# A nanobody against a staphylococcal DUF1433 protein

Let's begin with the surface the binder covered: a stretch of beta strands, bordered by loops and a little helix, on the DUF1433 domain-containing protein of Staphylococcus epidermidis.

Here is the target: MKRKSQKQNIMMNKKKITLFLKYNMKDFRGIKFTEHKRNQMGNFVFKGYVNDDKNKNFTATAYHDDDYQFEGTIGWSEGLSELEKVDLKSVSEIKKEEKNKKDEN

And here is the starting nanobody: QVQLQESGGGLVQAGGSLRLSCAVSGITISKYQMYWYRQAPGKQRELVAIIISVRFTQYADSAKGRFTISRDNTKNTVYLQMDNLKPEDTAVYYCNALTYRGDYWGQGTQVTVSS

Backbone model:
Amino acid sequence: MKRKSQKQNIMMNKKKITLFLKYNMKDFRGIKFTEHKRNQMGNFVFKGYVNDDKNKNFTATAYHDDDYQFEGTIGWSEGLSELEKVDLKSVSEIKKEEKNKKDEN
Amino acid sequence: QVQLQESGGGLVQAGGSLRLSCAVSGITISKYQMYWYRQAPGKQRELVAIIISVRFTQYADSAKGRFTISRDNTKNTVYLQMDNLKPEDTAVYYCNALTYRGDYWGQGTQVTVSS
């Protein structure tokens, strides 16, 4: 029972990490996840890179205390940080803005 | 080349305080997830504290309310303030940077808490 929940959490957080990078970096063209683990505090830690370039890599953490909801706790390589937008937005902020645009037409 | 160097360990009586420092070169610490671990003799290395941004910190149950992780981005240095120390806190304390390519570790600093 809990095994399906963990698998669903991993998939859901990969989507949130993807959304976060897509919105907050310049020139996003794709993402690959290479690793995920749980750390000793029960968090999910994800590793990957964007734009088919391993120098544009990241680490992302979904906190156990936040019910494994990734919001933007991400480490940026130097290559990736060069593409970082000003005034980063959390996943919740991005989703709220997308919903507001939809309601306004 | 990434290098991490811990300092600030020592011998302290129970109830006392220590501040550990981790000076980092080769990466900008504000861009990475930074960790403090500890390892007592004969035990597995355990995660004590995490800092990812100024707003996101997390602590092991054994450290909550007594330890505070922080950083100074201008000095590229991570800190662990340890208050109300107990003999059970005796360990080598390690600073760690989590990166895509792997973890970088310091050499550790010994903390010894006498009763």

Every structure and binding effect I describe was computed, not measured. Numbering runs sequentially along each chain, without an antibody scheme. Each step made one mutation in the working design, the best so far, and was judged against it.

## 1. Y32L

Y32L, in CDR1, came out far ahead in the prediction and entered the working design. The tyrosine had only grazed target residues Gly75 through Glu78, and leucine just brushed Trp76. Next door, binder Lys31 gained packing against Trp76, although binder Ile52 lost target Tyr63. Perhaps the smaller side chain let the loop settle better.

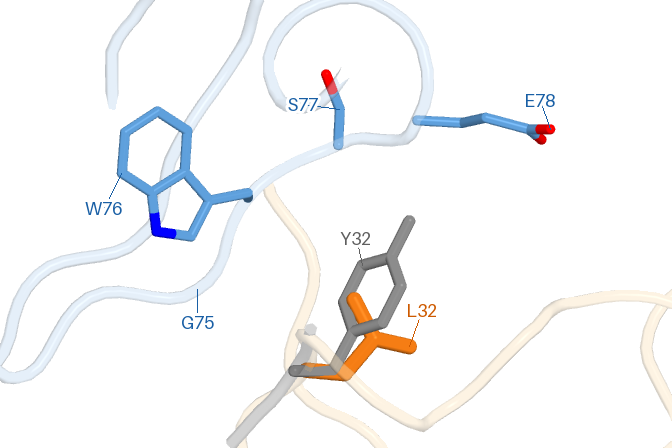
Y32L beside target Gly75 through Glu78, with the old side chain gray, the new one orange and target residues blue. Only one of the repeated predictions is pictured each time, with dashes for its possible hydrogen bonds; only those that persist from model to model count as bonds in the text.

## 2. Q33Y

The calculation strongly disfavored Q33Y, in CDR1. Glutamine had hydrogen-bonded to target Thr59, backbone included, and to Thr61. The variant could not be placed reliably, so I can only infer that a bulky ring disrupted those bonds.

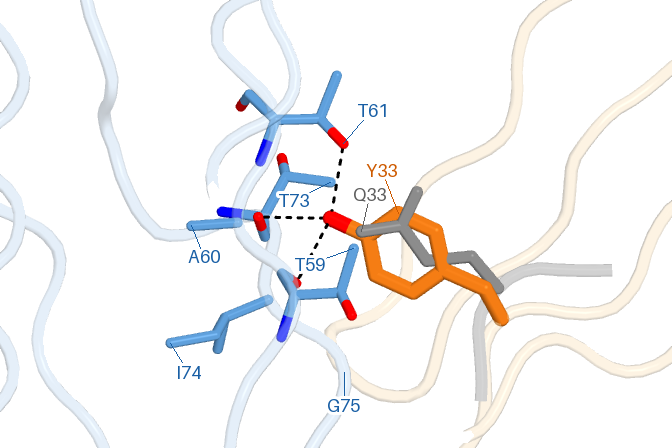
Q33Y near target Thr59, Thr61 and Thr73.

## 3. T99D

T99D, in CDR3, was predicted to destabilize the complex greatly. The backbone hydrogen bond to target Lys47 survived, while binder Leu47 and Gln58 lost packing against target Asn39 and Tyr63, respectively. The local contacts did not explain so large a penalty.

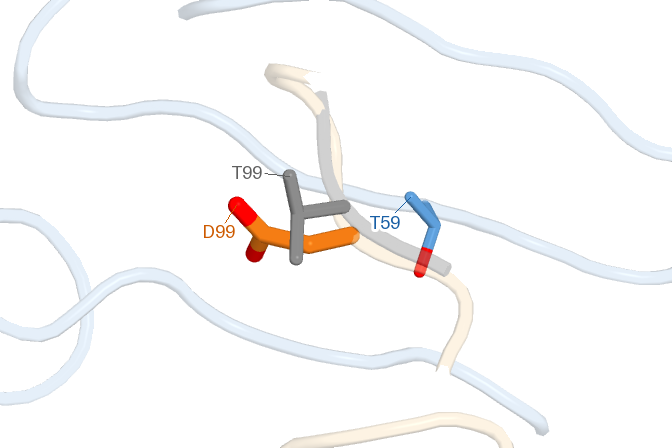
T99D with target Thr59.

## 4. L98W

With L98W, also in CDR3, predicted binding was reduced. Leucine had rested on target Thr59; tryptophan also reached Glu35, Lys37, Val45 and Lys47. Binder Tyr100, however, lost target Lys47 while gaining Lys54, suggesting that the big ring competed with its neighbor.

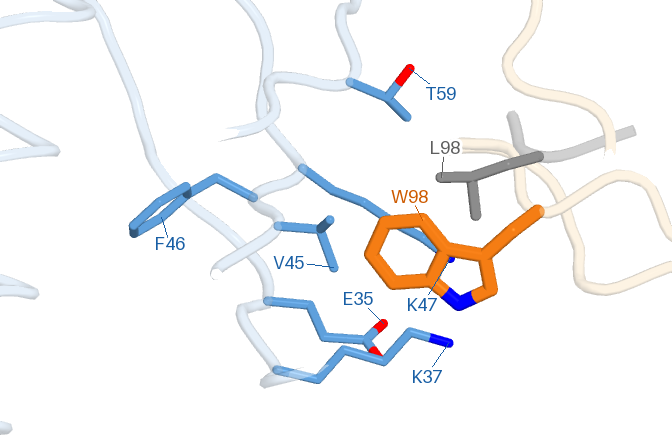
L98W among target Glu35, Lys37, Val45, Lys47 and Thr59.

## 5. Y100E

Y100E, in CDR3, was computed to be highly unfavorable. Tyrosine had lain across target Thr34, Lys47, Gly48, Tyr49 and Asn57. Glutamate hydrogen-bonded to Thr34 but lost Tyr49. A slender, charged side chain was probably a poor substitute for a flat ring.

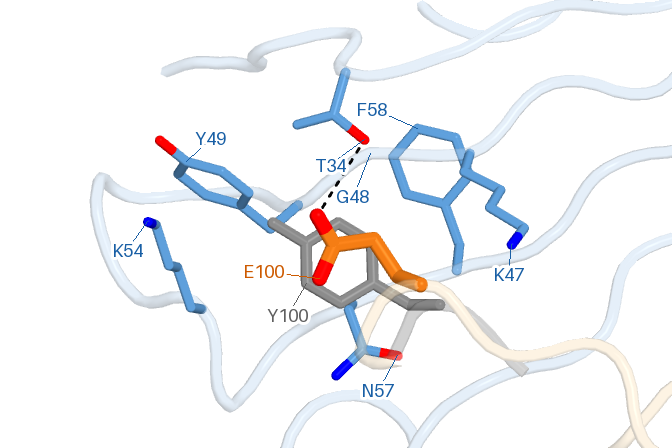
Y100E against target Thr34, Lys47, Tyr49 and Asn57.

## 6. Y100D

Y100D came out far behind in the prediction. Of the tyrosine's target partners, aspartate kept only Asn57, to which it hydrogen-bonded. Binder Gln33 and Arg101 also lost hydrogen bonds. This short acid seemed unable to cover the patch.

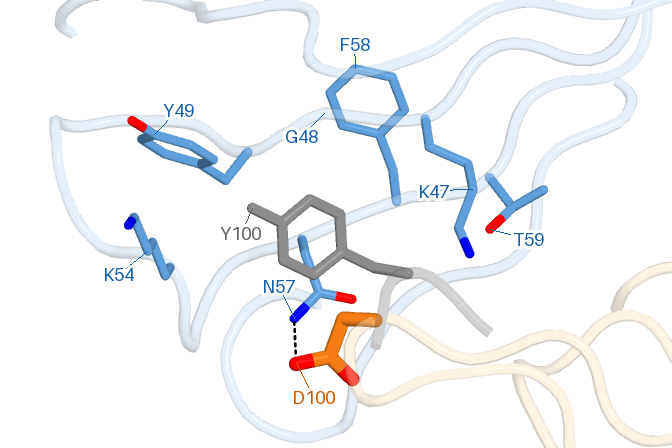
Y100D near target Lys47, Tyr49 and Asn57.

## 7. I50H

Over in CDR2, I50H was disfavored by the calculation. Isoleucine had leaned on target Met41; histidine instead met Thr73 and hydrogen-bonded to Tyr63. Binder Leu47 also lost packing against target Asn39 and Gln40. The new polar bond apparently did not repay the looser hold on that loop.

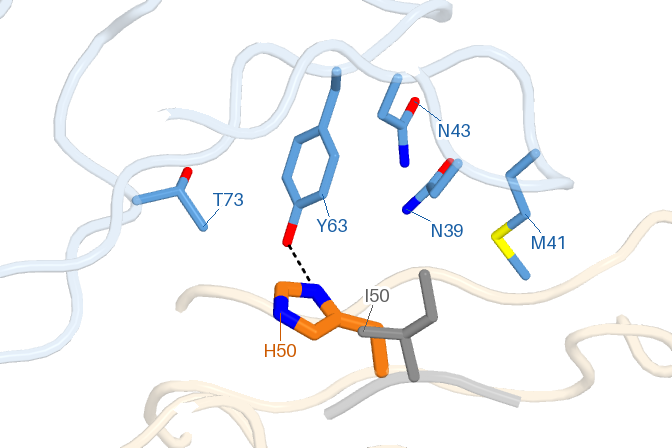
I50H among target Met41, Tyr63 and Thr73.

## 8. L98Y

Back in CDR3, L98Y was predicted to destabilize the complex. Tyrosine kept leucine's contact with target Thr59, added Lys37, Val45 and Lys47, and hydrogen-bonded to Glu35. Yet binder Tyr100 again lost Lys47, and binder Gln33 lost a bond to Thr59. Crowding may have been responsible.

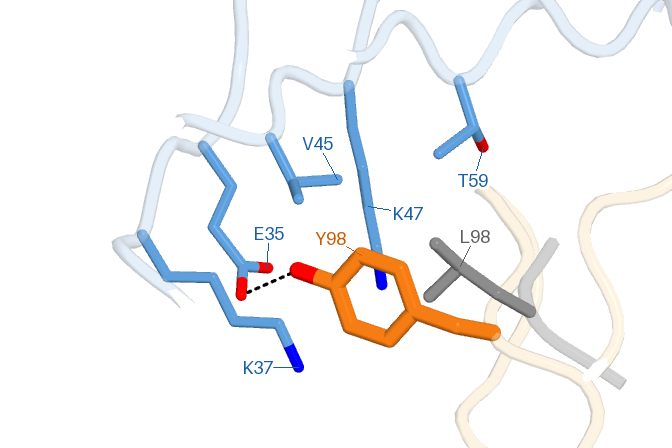
L98Y with target Glu35, Lys37, Val45, Lys47 and Thr59.

## 9. R101W

Predicted binding was improved by R101W, in CDR3, which joined Y32L in the working design. Arginine had hydrogen-bonded to target Asn55 and the backbone of Lys54. Tryptophan lay against Lys54 instead. Lysine's long hydrocarbon stem can support a ring, which may have been worth more than bonds competing with water.

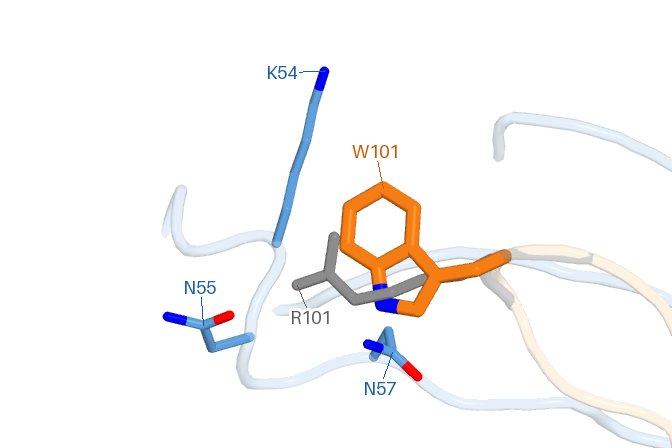
R101W beside target Lys54, Asn55 and Asn57.

## 10. K31Y

K31Y, in CDR1, came out behind in the prediction. Tyrosine preserved the backbone hydrogen bond and packing with target Trp76, and added Ser81. The likely cost was lysine's salt bridge to target Glu84, though binder Gln33 also lost a bond to target Thr59.

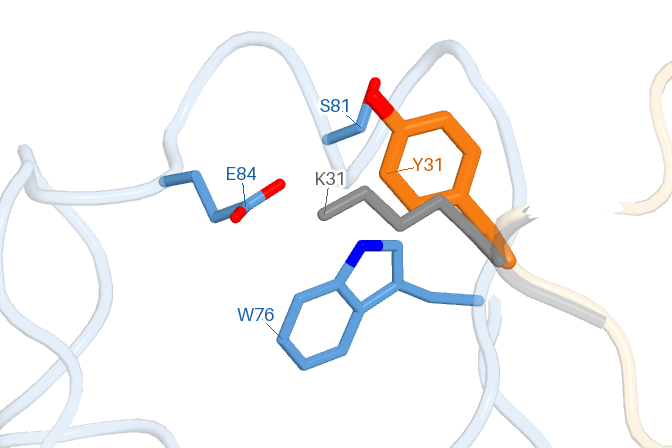
K31Y with target Trp76, Ser81 and Glu84.

## 11. F56M

F56M, in CDR2, was computed to be unfavorable. Both side chains sat against target Tyr63 and Thr73, so the contacts gave no explanation. Possibly a rigid ring fitted there better than a flexible chain.

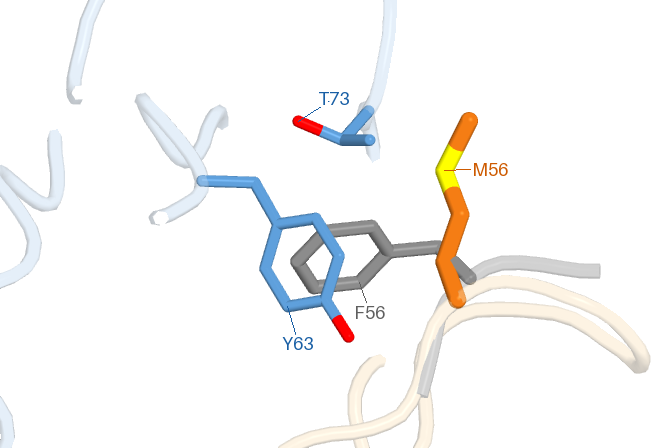
F56M against target Tyr63 and Thr73.

## 12. Y35F

With Y35F, in CDR1, predicted binding was sharply reduced. Tyrosine had just skimmed target Asn39, and phenylalanine made no lasting target contact. Binder Leu47 lost Asn39 too. The hydroxyl may have helped organize this corner, but such faint contacts hardly accounted for the effect.

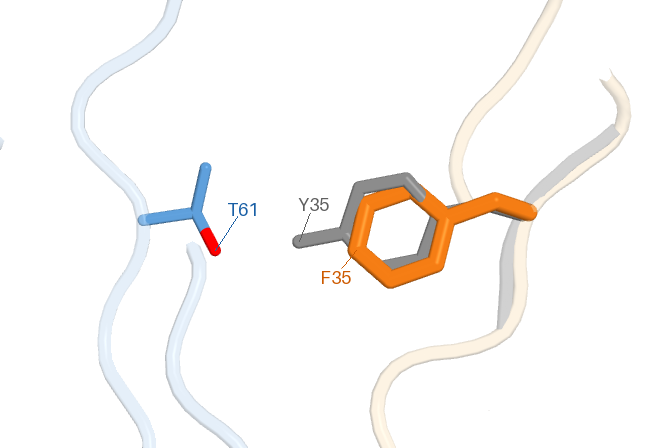
Y35F near target Thr61, with the old binder overlaid on the new pose.

## 13. Q33W

Q33W, in CDR1, was heavily disfavored by the calculation. As with tyrosine, no trustworthy arrangement of the complex emerged. Presumably neither ring could stand in for glutamine's hydrogen bonding to target Thr59 and Thr61.

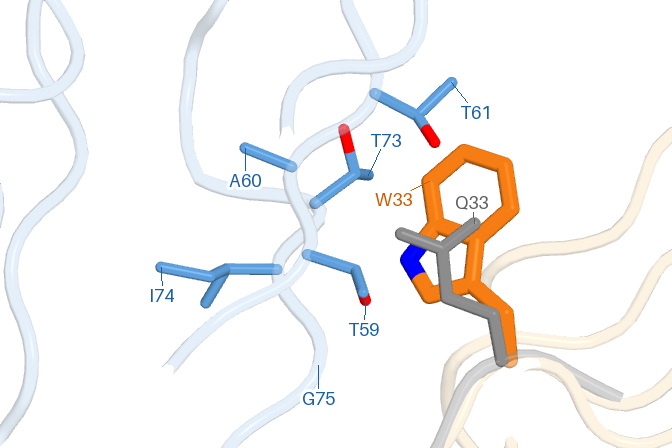
Q33W near target Thr59, Thr61 and Thr73, with the variant overlaid on the earlier design's pose.

## 14. Y59Q

In CDR2, Y59Q was computed to be very unfavorable. Old and new side chains alike made only glancing contact with target Met41, leaving the result unexplained. The tyrosine might have supported the nanobody's own structure.

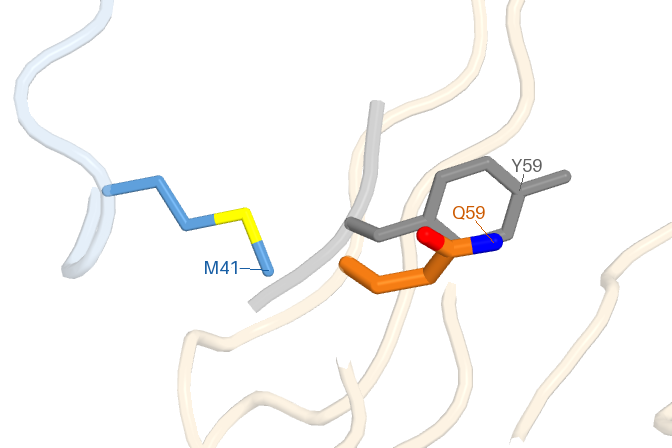
Y59Q beside target Met41.

## 15. Q58Y

Q58Y, one position earlier, was predicted to destabilize the complex severely. Glutamine had nestled against target Met41 and Tyr63 and hydrogen-bonded to Asn43. Tyrosine bonded to target Asp65 instead, and the nanobody shifted. Despite some new packing, binder Gln33 and Arg45 lost bonds to target Thr59 and Gln40, respectively. Glutamine probably helped keep the partners aligned.

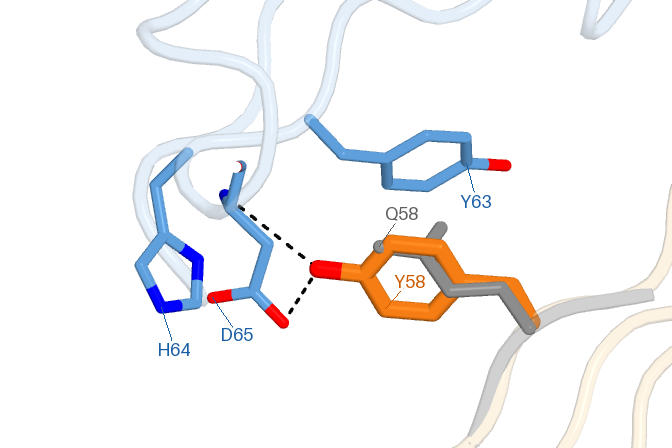
Q58Y near target Tyr63, His64 and Asp65, with the old binder overlaid on the new pose.

## 16. Y100W

The calculation favored Y100W, in CDR3, and it entered the working design. Tryptophan kept all the tyrosine's partners, reached target Lys54 and hydrogen-bonded to Thr34. Recall that glutamate had also bonded to Thr34: broad aromatic coverage was the likelier requirement.

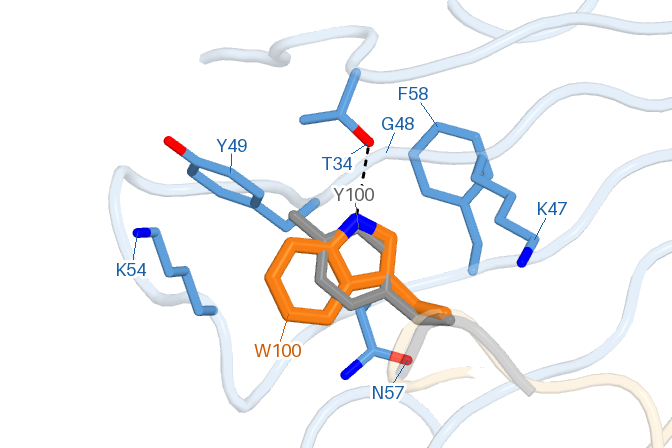
Y100W against target Thr34, Lys47, Tyr49, Lys54 and Asn57.

## 17. L98I

L98I, in CDR3, came out behind in the prediction. Where leucine had rested on target Thr59, isoleucine scarcely reached Thr59 or Lys47. A new salt bridge from binder Asp103 to that lysine did not make up the difference. Branching nearer the backbone may have spoiled the fit.

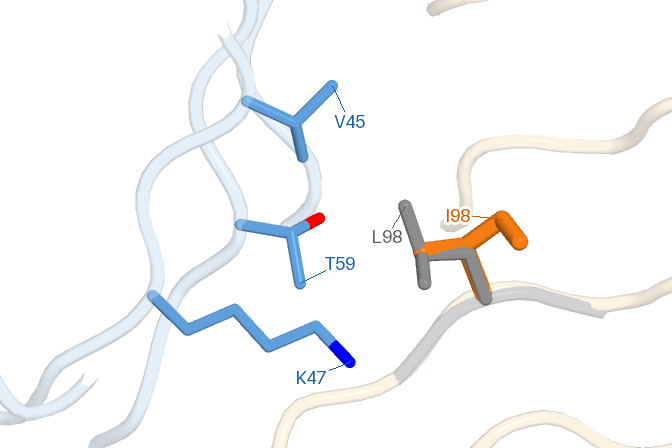
L98I near target Val45, Lys47 and Thr59.

## What this target wanted

The best design carried Y32L, Y100W and R101W. It came out far ahead of the start in the prediction, with a confidently modelled interface in which binder Thr28 also hydrogen-bonded to target Glu78.

Here is its sequence: QVQLQESGGGLVQAGGSLRLSCAVSGITISKLQMYWYRQAPGKQRELVAIIISVRFTQYADSAKGRFTISRDNTKNTVYLQMDNLKPEDTAVYYCNALTWWGDYWGQGTQVTVSS

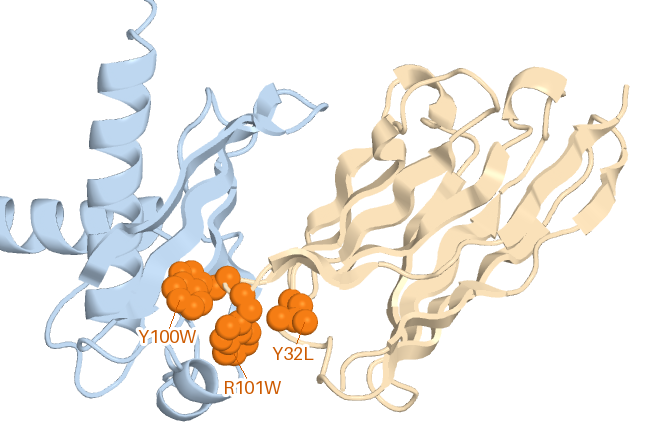
The final complex, with the target pale blue, the binder pale orange and the Y32L, Y100W and R101W side chains as orange spheres.

So what should you take away? In CDR3, the predictions favored broad aromatics: Trp100 across the target patch around Lys47 and Tyr49, and Trp101 against target Lys54. They preferred leucine to tyrosine at binder position 32, and to every alternative tried at 98.

They also favored keeping the binder's polar anchors: Lys31 for target Glu84, Gln33 for target Thr59 and Thr61, and Gln58 for target Asn43. Hydrophobic Ile50 and Phe56 on the binder suited target Met41 and Tyr63, respectively. Framework Arg45 and Leu47 held target Gln40 through backbone bonds, but were never varied.

Finally, the predictions argued against acids at binder positions 99 and 100, bulky rings at 33, 58 and 98, and treating binder Tyr35 and Tyr59 as dispensable just because they made so little contact.